# Shaping a minibinder for a HigA antidote protein

Our target is a bacterial addiction module antidote protein of the HigA family. Its site runs from an extended amino-terminal arm to a group of helices where hydrophobic side chains lie among charged ones.

Here is the target: MTINRNELSQLDFTDVADPAAPQQRPIHPGEILLEDFMKPLRLSASALAIALGVPAPRINDIVRERRAVTPGTALRLARYFGTSPEFWMGLQISYDLKIAAMAEAVALERISPIAA

And here is our 67-residue starting binder: PPKLSPLSVDLAVNFLKSEMDRLGVDEFDEASLDAALDLFVERYPDHASPESVESFRDKLRAAMARQ

Predicted complex (target, then binder):
């Protein structure tokens, strides 16, 4: 008995996912792109940039975690690698919120929630 | 019991696909699935643990058993 790539893509995992799962360290989308996509496929930043139709410095800056994945880049990554664009944007949103929350923790505590 | 976040589930699915690519295979049996998930937990300890990955593993095993 086996499971293949197509079956992994078609399964609905909502019943085994917890949206309230504990906080984890921020992971920049560039780390995922480099470690889980480019390295296993032996894909250089230059080669990926050509395939996506973007400048190589954009890919280099993303994998070095100096540049955000924009929606345009997310759509290109999604088409090339066969992910959803929401995968890349979700990683970016999660990273940005975690970084901002850490940086602004004291200021946020001073905000009183609107009460009934 | 702990479960993976929706982001960690997406990460796990893409990790399994990348492992298939690295190994040059199109599918996993139970043993290779278990090995790949052990690597996932080792690679991303901030996003998964042996405990939190169990329901995800069980769902994949159930899908494999339906063949």

Every structure is computed, as is every verdict on whether a change helps, hurts or preserves binding; nothing is measured. Each design builds on the best so far, the incumbent, and its changes carry forward only if it does better.

## The target's arm and neighboring helices

We begin with L7E+S55P, and the predicted effect on binding is neutral. In the binder's first helix, position 7 trades a hydrophobic contact with target L91 for contact with K98. In its third helix, proline rests against target V16, as serine does.

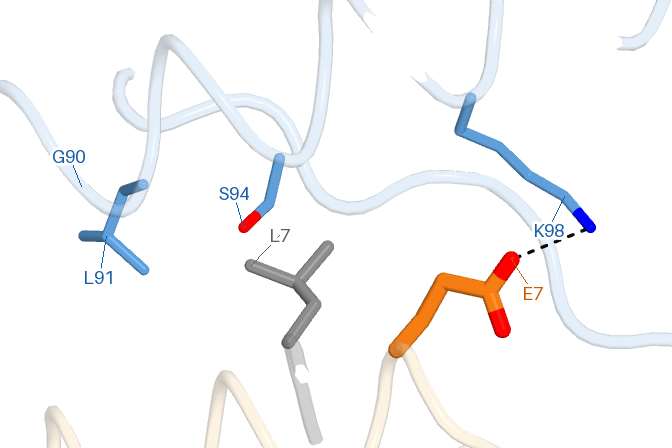
L7E near target L91, S94 and K98, with the old side chain gray, the new one orange and target residues blue. Only one of the repeated predictions is pictured each time, with dashes for its possible hydrogen bonds; the text counts only contacts that most of the models share.

With H47Y+S55P, the prediction is that the binder may well bind more avidly. Loop position 47 gives up a hydrogen bond to target Q24 but stays against I27, which may suit the larger ring. Proline again meets target V16. We keep both changes.

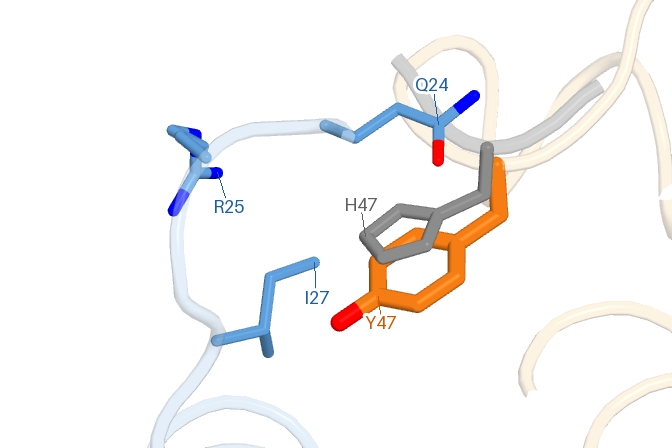
H47Y beside target Q24, R25 and I27.

The binder bearing S49T+P55G is predicted to engage the target about as tightly as the incumbent. Loop position 49 makes no lasting contact either way. Glycine nearly loses target V16, suggesting that this contact matters little.

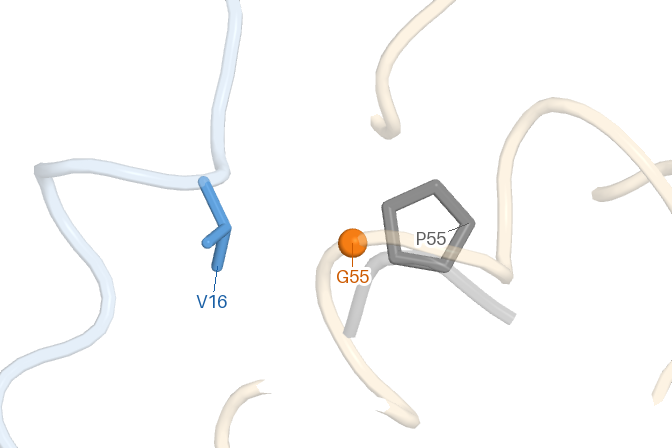
P55G beside target V16.

What E27I+A65L produces is essentially unaltered predicted binding. Isoleucine still lies against target T2 and N4, without glutamate's hydrogen bond to T2, while leucine reaches target M1. Perhaps gain and loss cancel.

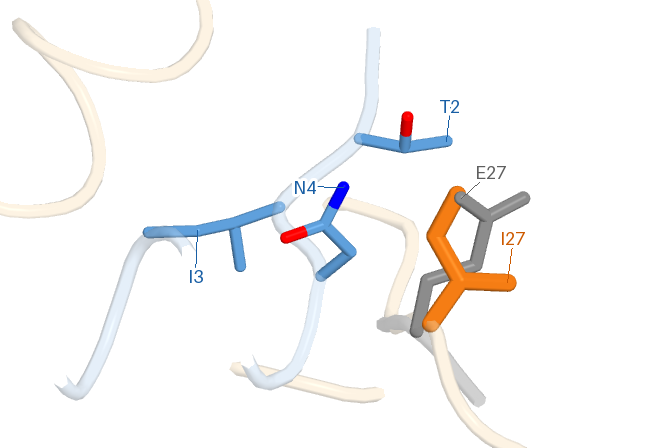
E27I near target T2, I3 and N4, with the old binder laid onto the new pose.

For F28M+M64L, the computed call is neutral. Loop position 28 bonds to target I3 backbone to backbone, which methionine can do too. Leucine at 64 covers the same target residues as methionine: M1, T2 and I3.

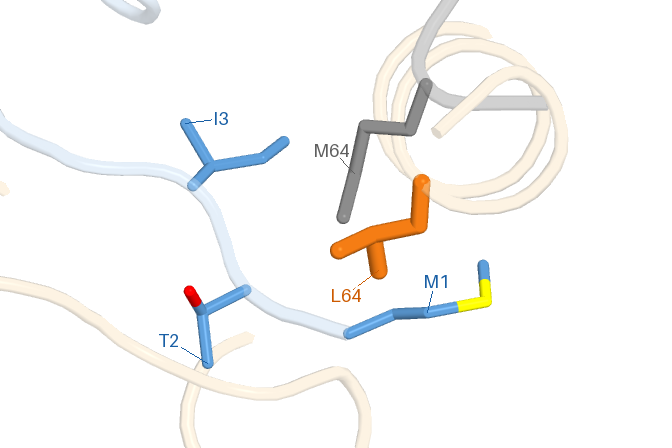
M64L against target M1, T2 and I3.

## The target's loops and amino terminus

With F28P+D46K+Y47N+P55D, the binder may well bind far less avidly, the prediction says. No reliable pose emerges, so we can only reason from the old contacts. Proline lacks the backbone hydrogen that pairing with target I3 may need. Lysine replaces the salt-bridge partner of target R25 with a like charge, and asparagine removes the ring from target I27.

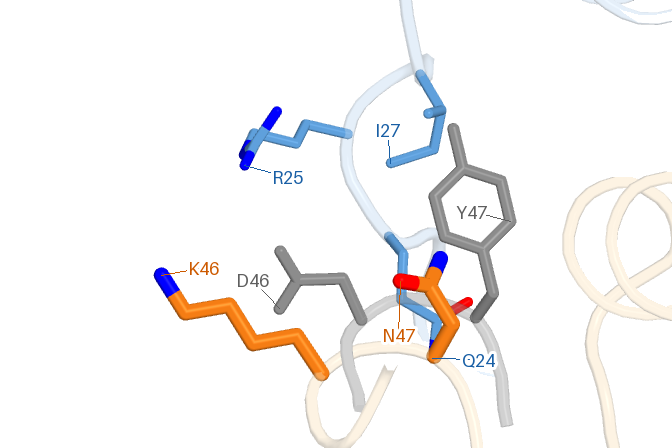
Y47N+D46K with target Q24, R25 and I27.

The binder bearing L7E+D21N+M64I+Q67N is expected to engage more tightly than the incumbent. Where leucine only grazes the target, glutamate hydrogen-bonds to its S94 and forms a salt bridge with its K98. Binder N21 holds target R5 by a hydrogen bond instead of a salt bridge, and positions 64 and 67 keep their partners. We carry all four forward without singling one out; remember that L7E brought no gain in its earlier pairing.

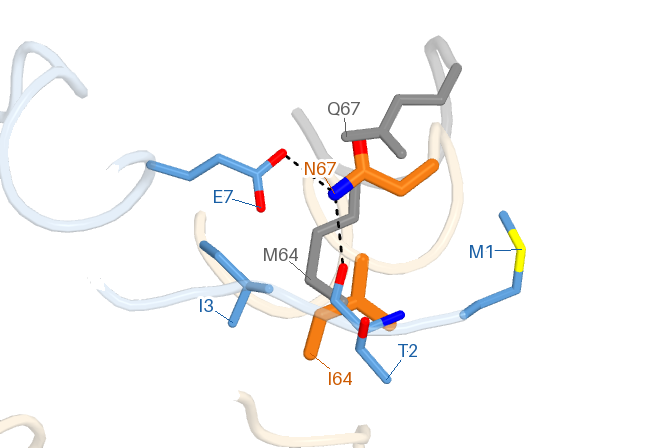
M64I+Q67N beside target M1, T2, I3 and E7.

What K3R+S8D produces is far weaker predicted binding. Arginine preserves lysine's hydrogen bond to the backbone of target D15. But binder positions 8 and 5 both lose their hydrogen bonds to target Q24, which seems the likelier cause.

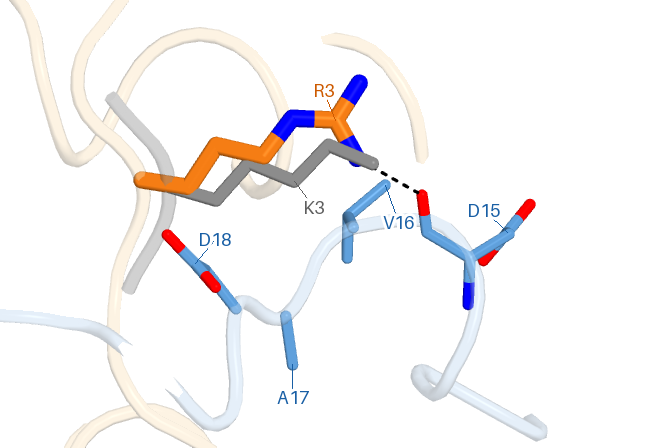
K3R beside target D15, V16, A17 and D18.

For E19Q+N21D+Y47F+N67Q, the computed call is unfavorable. Phenylalanine keeps the ring contacts but, lacking a hydroxyl, loses hydrogen bonds to target K98 and the R25 backbone. Position 67 also loses its bonds to target T2 and E7. Restoring position 21's salt bridge to target R5 apparently cannot compensate.

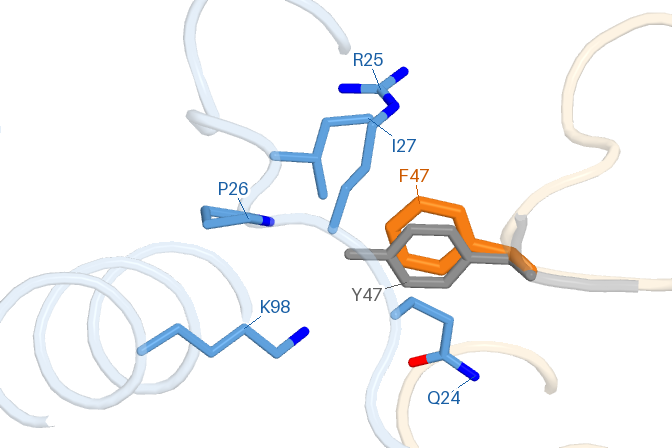
Y47F among target Q24, R25, I27 and K98.

## The binder's first helix and middle loops

With D10R+K17L, the modelled binder may well bind more avidly. Aspartate at 10 only brushes target F87, whereas arginine reaches a hydrogen bond with target S94. Leucine at 17 gives up a bond to target S9, keeps R5 and L8, and adds T83, suggesting a place for a nonpolar side chain. Both changes join the incumbent.

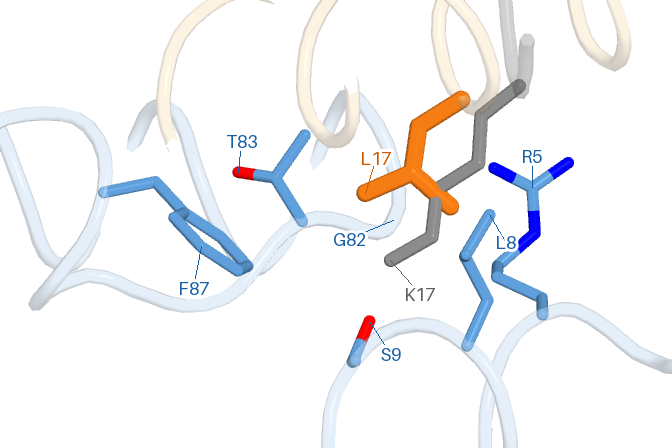
K17L among target R5, L8, S9 and T83.

The binder bearing R10K+D26A+R43L+D46N is predicted to engage far less tightly than the incumbent. Lysine loses the bond to target S94. The other changes erase salt bridges from binder D26 to target R5, binder R43 to target E31 and D36, and binder D46 to target R25. Charge pairing probably matters, though we cannot apportion the damage.

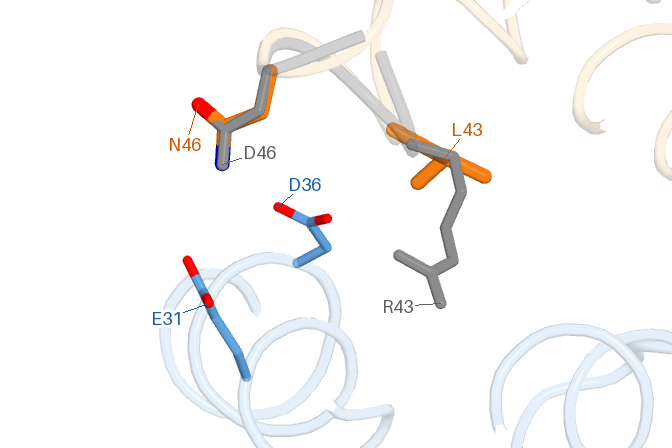
R43L+D46N with target E31 and D36, the old binder laid onto the new pose.

What L17E+Y44F yields is weaker predicted binding. Position 17 exchanges its packing against target R5, L8 and T83 for a backbone hydrogen bond with R5. The ring at 44, stripped of its hydroxyl, loses its bond to target D36 and meets I32 and F87 instead. Either loss could be responsible.

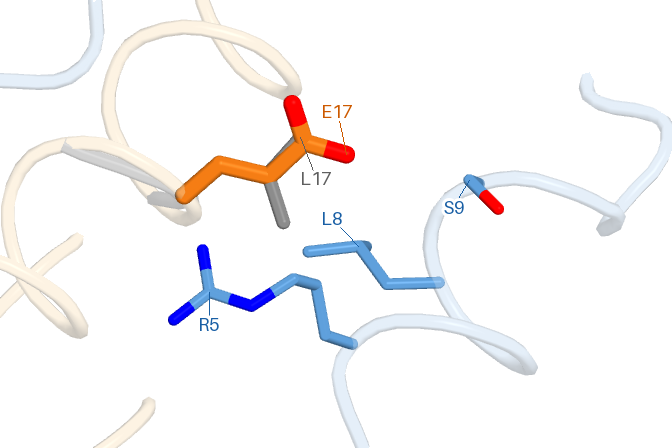
L17E near target R5, L8 and S9, with the old binder laid onto the new pose.

For E7D+N14D, the computed call is strongly unfavorable. The shorter acid at 7 still reaches target S94 and K98, so suspicion falls on position 14. It leaves target F37 for F87, and a charge among these aromatic rings is probably costly to strip of water.

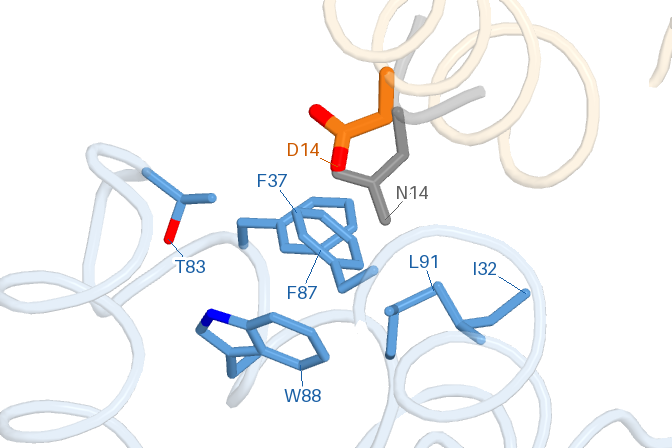
N14D among target I32, F37, T83 and F87.

With S18A+E19Q, the binder may well bind more avidly, by prediction. Alanine touches target D36 and F37 just as serine does, and position 19 has no steady partner before or after. The contacts don't explain the gain, though alanine generally favors a helix. We keep both.

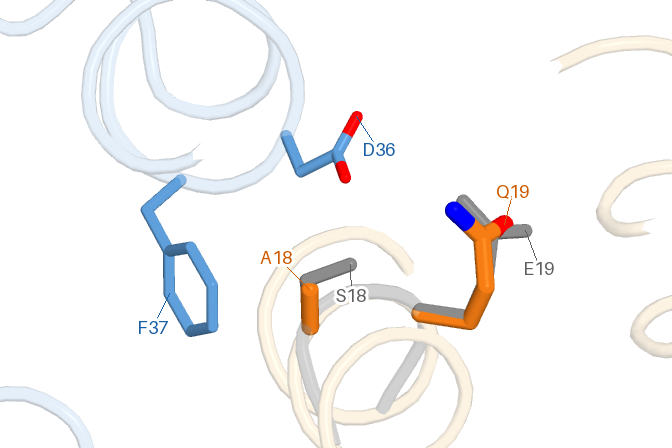
S18A+E19Q near target D36 and F37.

The binder bearing M20T+F56V is expected to engage about as tightly as the incumbent. Threonine adds a hydrogen bond to the existing contact with target R5, while the smaller valine in the third helix nearly loses target F13. These effects may offset each other.

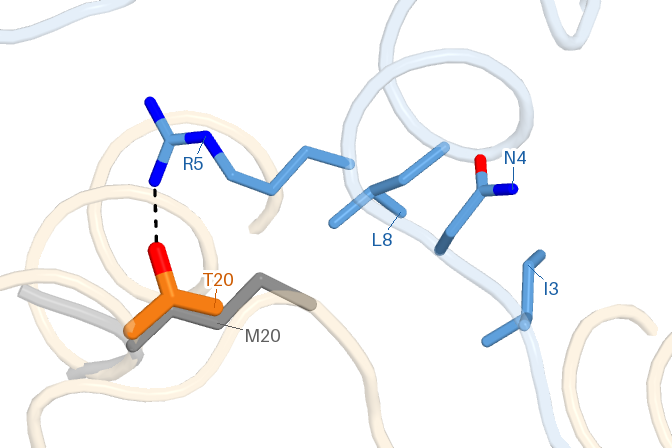
M20T beside target I3, N4, R5 and L8.

What S8G+Y44M produces is much weaker predicted binding. Glycine cannot make serine's hydrogen bond to target Q24. Methionine still touches target D36 but loses tyrosine's bond to it, along with the contact to target I27. Both hydroxyls look useful, although glycine may also loosen the helix.

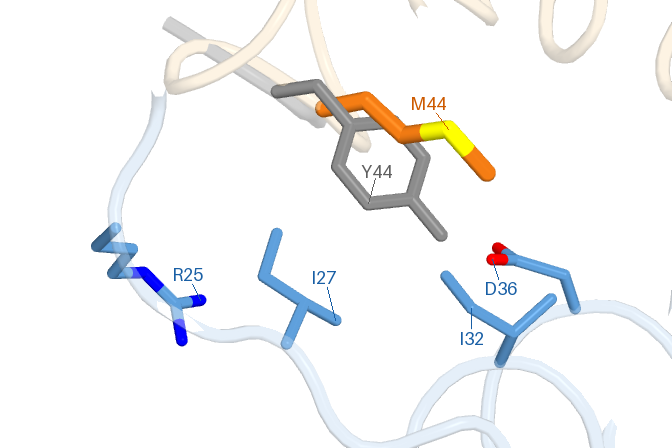
Y44M among target R25, I27, I32 and D36.

For N14D+M20F, the computed call is strongly unfavorable. Phenylalanine spreads from target R5 onto N4 and L8, but aspartate loses target F37 and T83, and the serine bonds to target Q24 disappear. N14D now features in two large losses, which implicates it without isolating it.

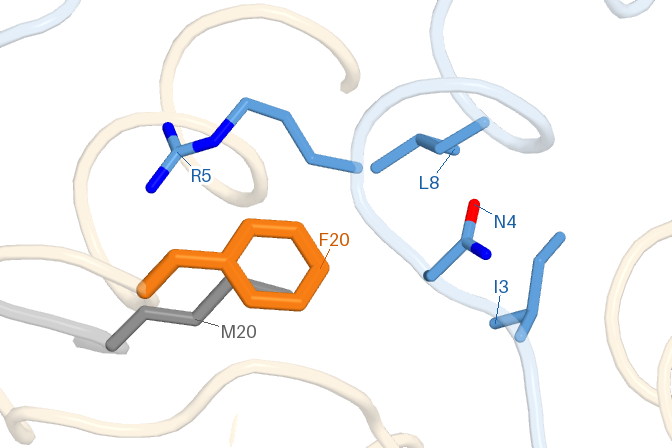
M20F beside target I3, N4, R5 and L8.

## The whole interface

The best design is the incumbent established by S18A+E19Q. It carries L7E+D10R+K17L+S18A+E19Q+D21N+H47Y+S55P+M64I+Q67N and is predicted to bind far better than the start.

Its sequence is: PPKLSPESVRLAVNFLLAQMNRLGVDEFDEASLDAALDLFVERYPDYASPESVEPFRDKLRAAIARN

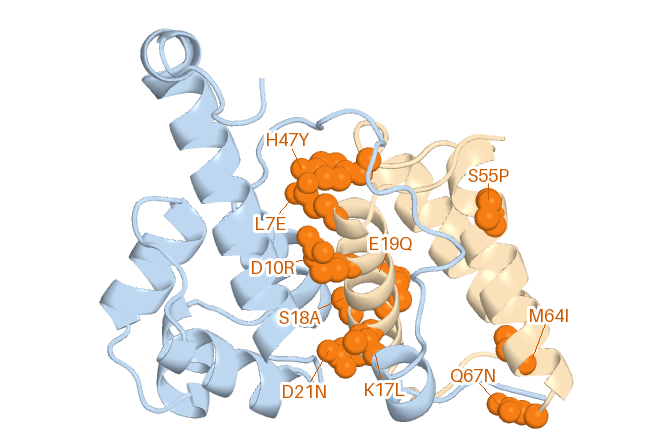
The final complex, with the target pale blue, the binder pale orange and side chains that differ from the start as orange spheres.

So what does this target want, bearing in mind that our changes come in groups? Along its arm, the predictions favor backbone pairing from binder positions 4, 26 and 28, with nonpolar side chains at 17, 60 and 64. Against its helices, they favor an acid at binder position 7 for target K98, neutral asparagine at 14 and small alanine at 18. Arginine at 10 accompanies a gain, though its bond does not persist in the final complex.

They also favor hydroxyls: binder S8 for target Q24, binder Y44 for target D36, and binder Y47 for target R25 and K98. Binder D26, R43 and D46 supply complementary charges, while positions 27, 49, 55 and 65 appear more forgiving.

The predictions argue against acids at binder positions 8, 14 and 17, proline in the backbone pairing at 28, and removing those hydroxyls or the salt bridges at 26, 43 and 46.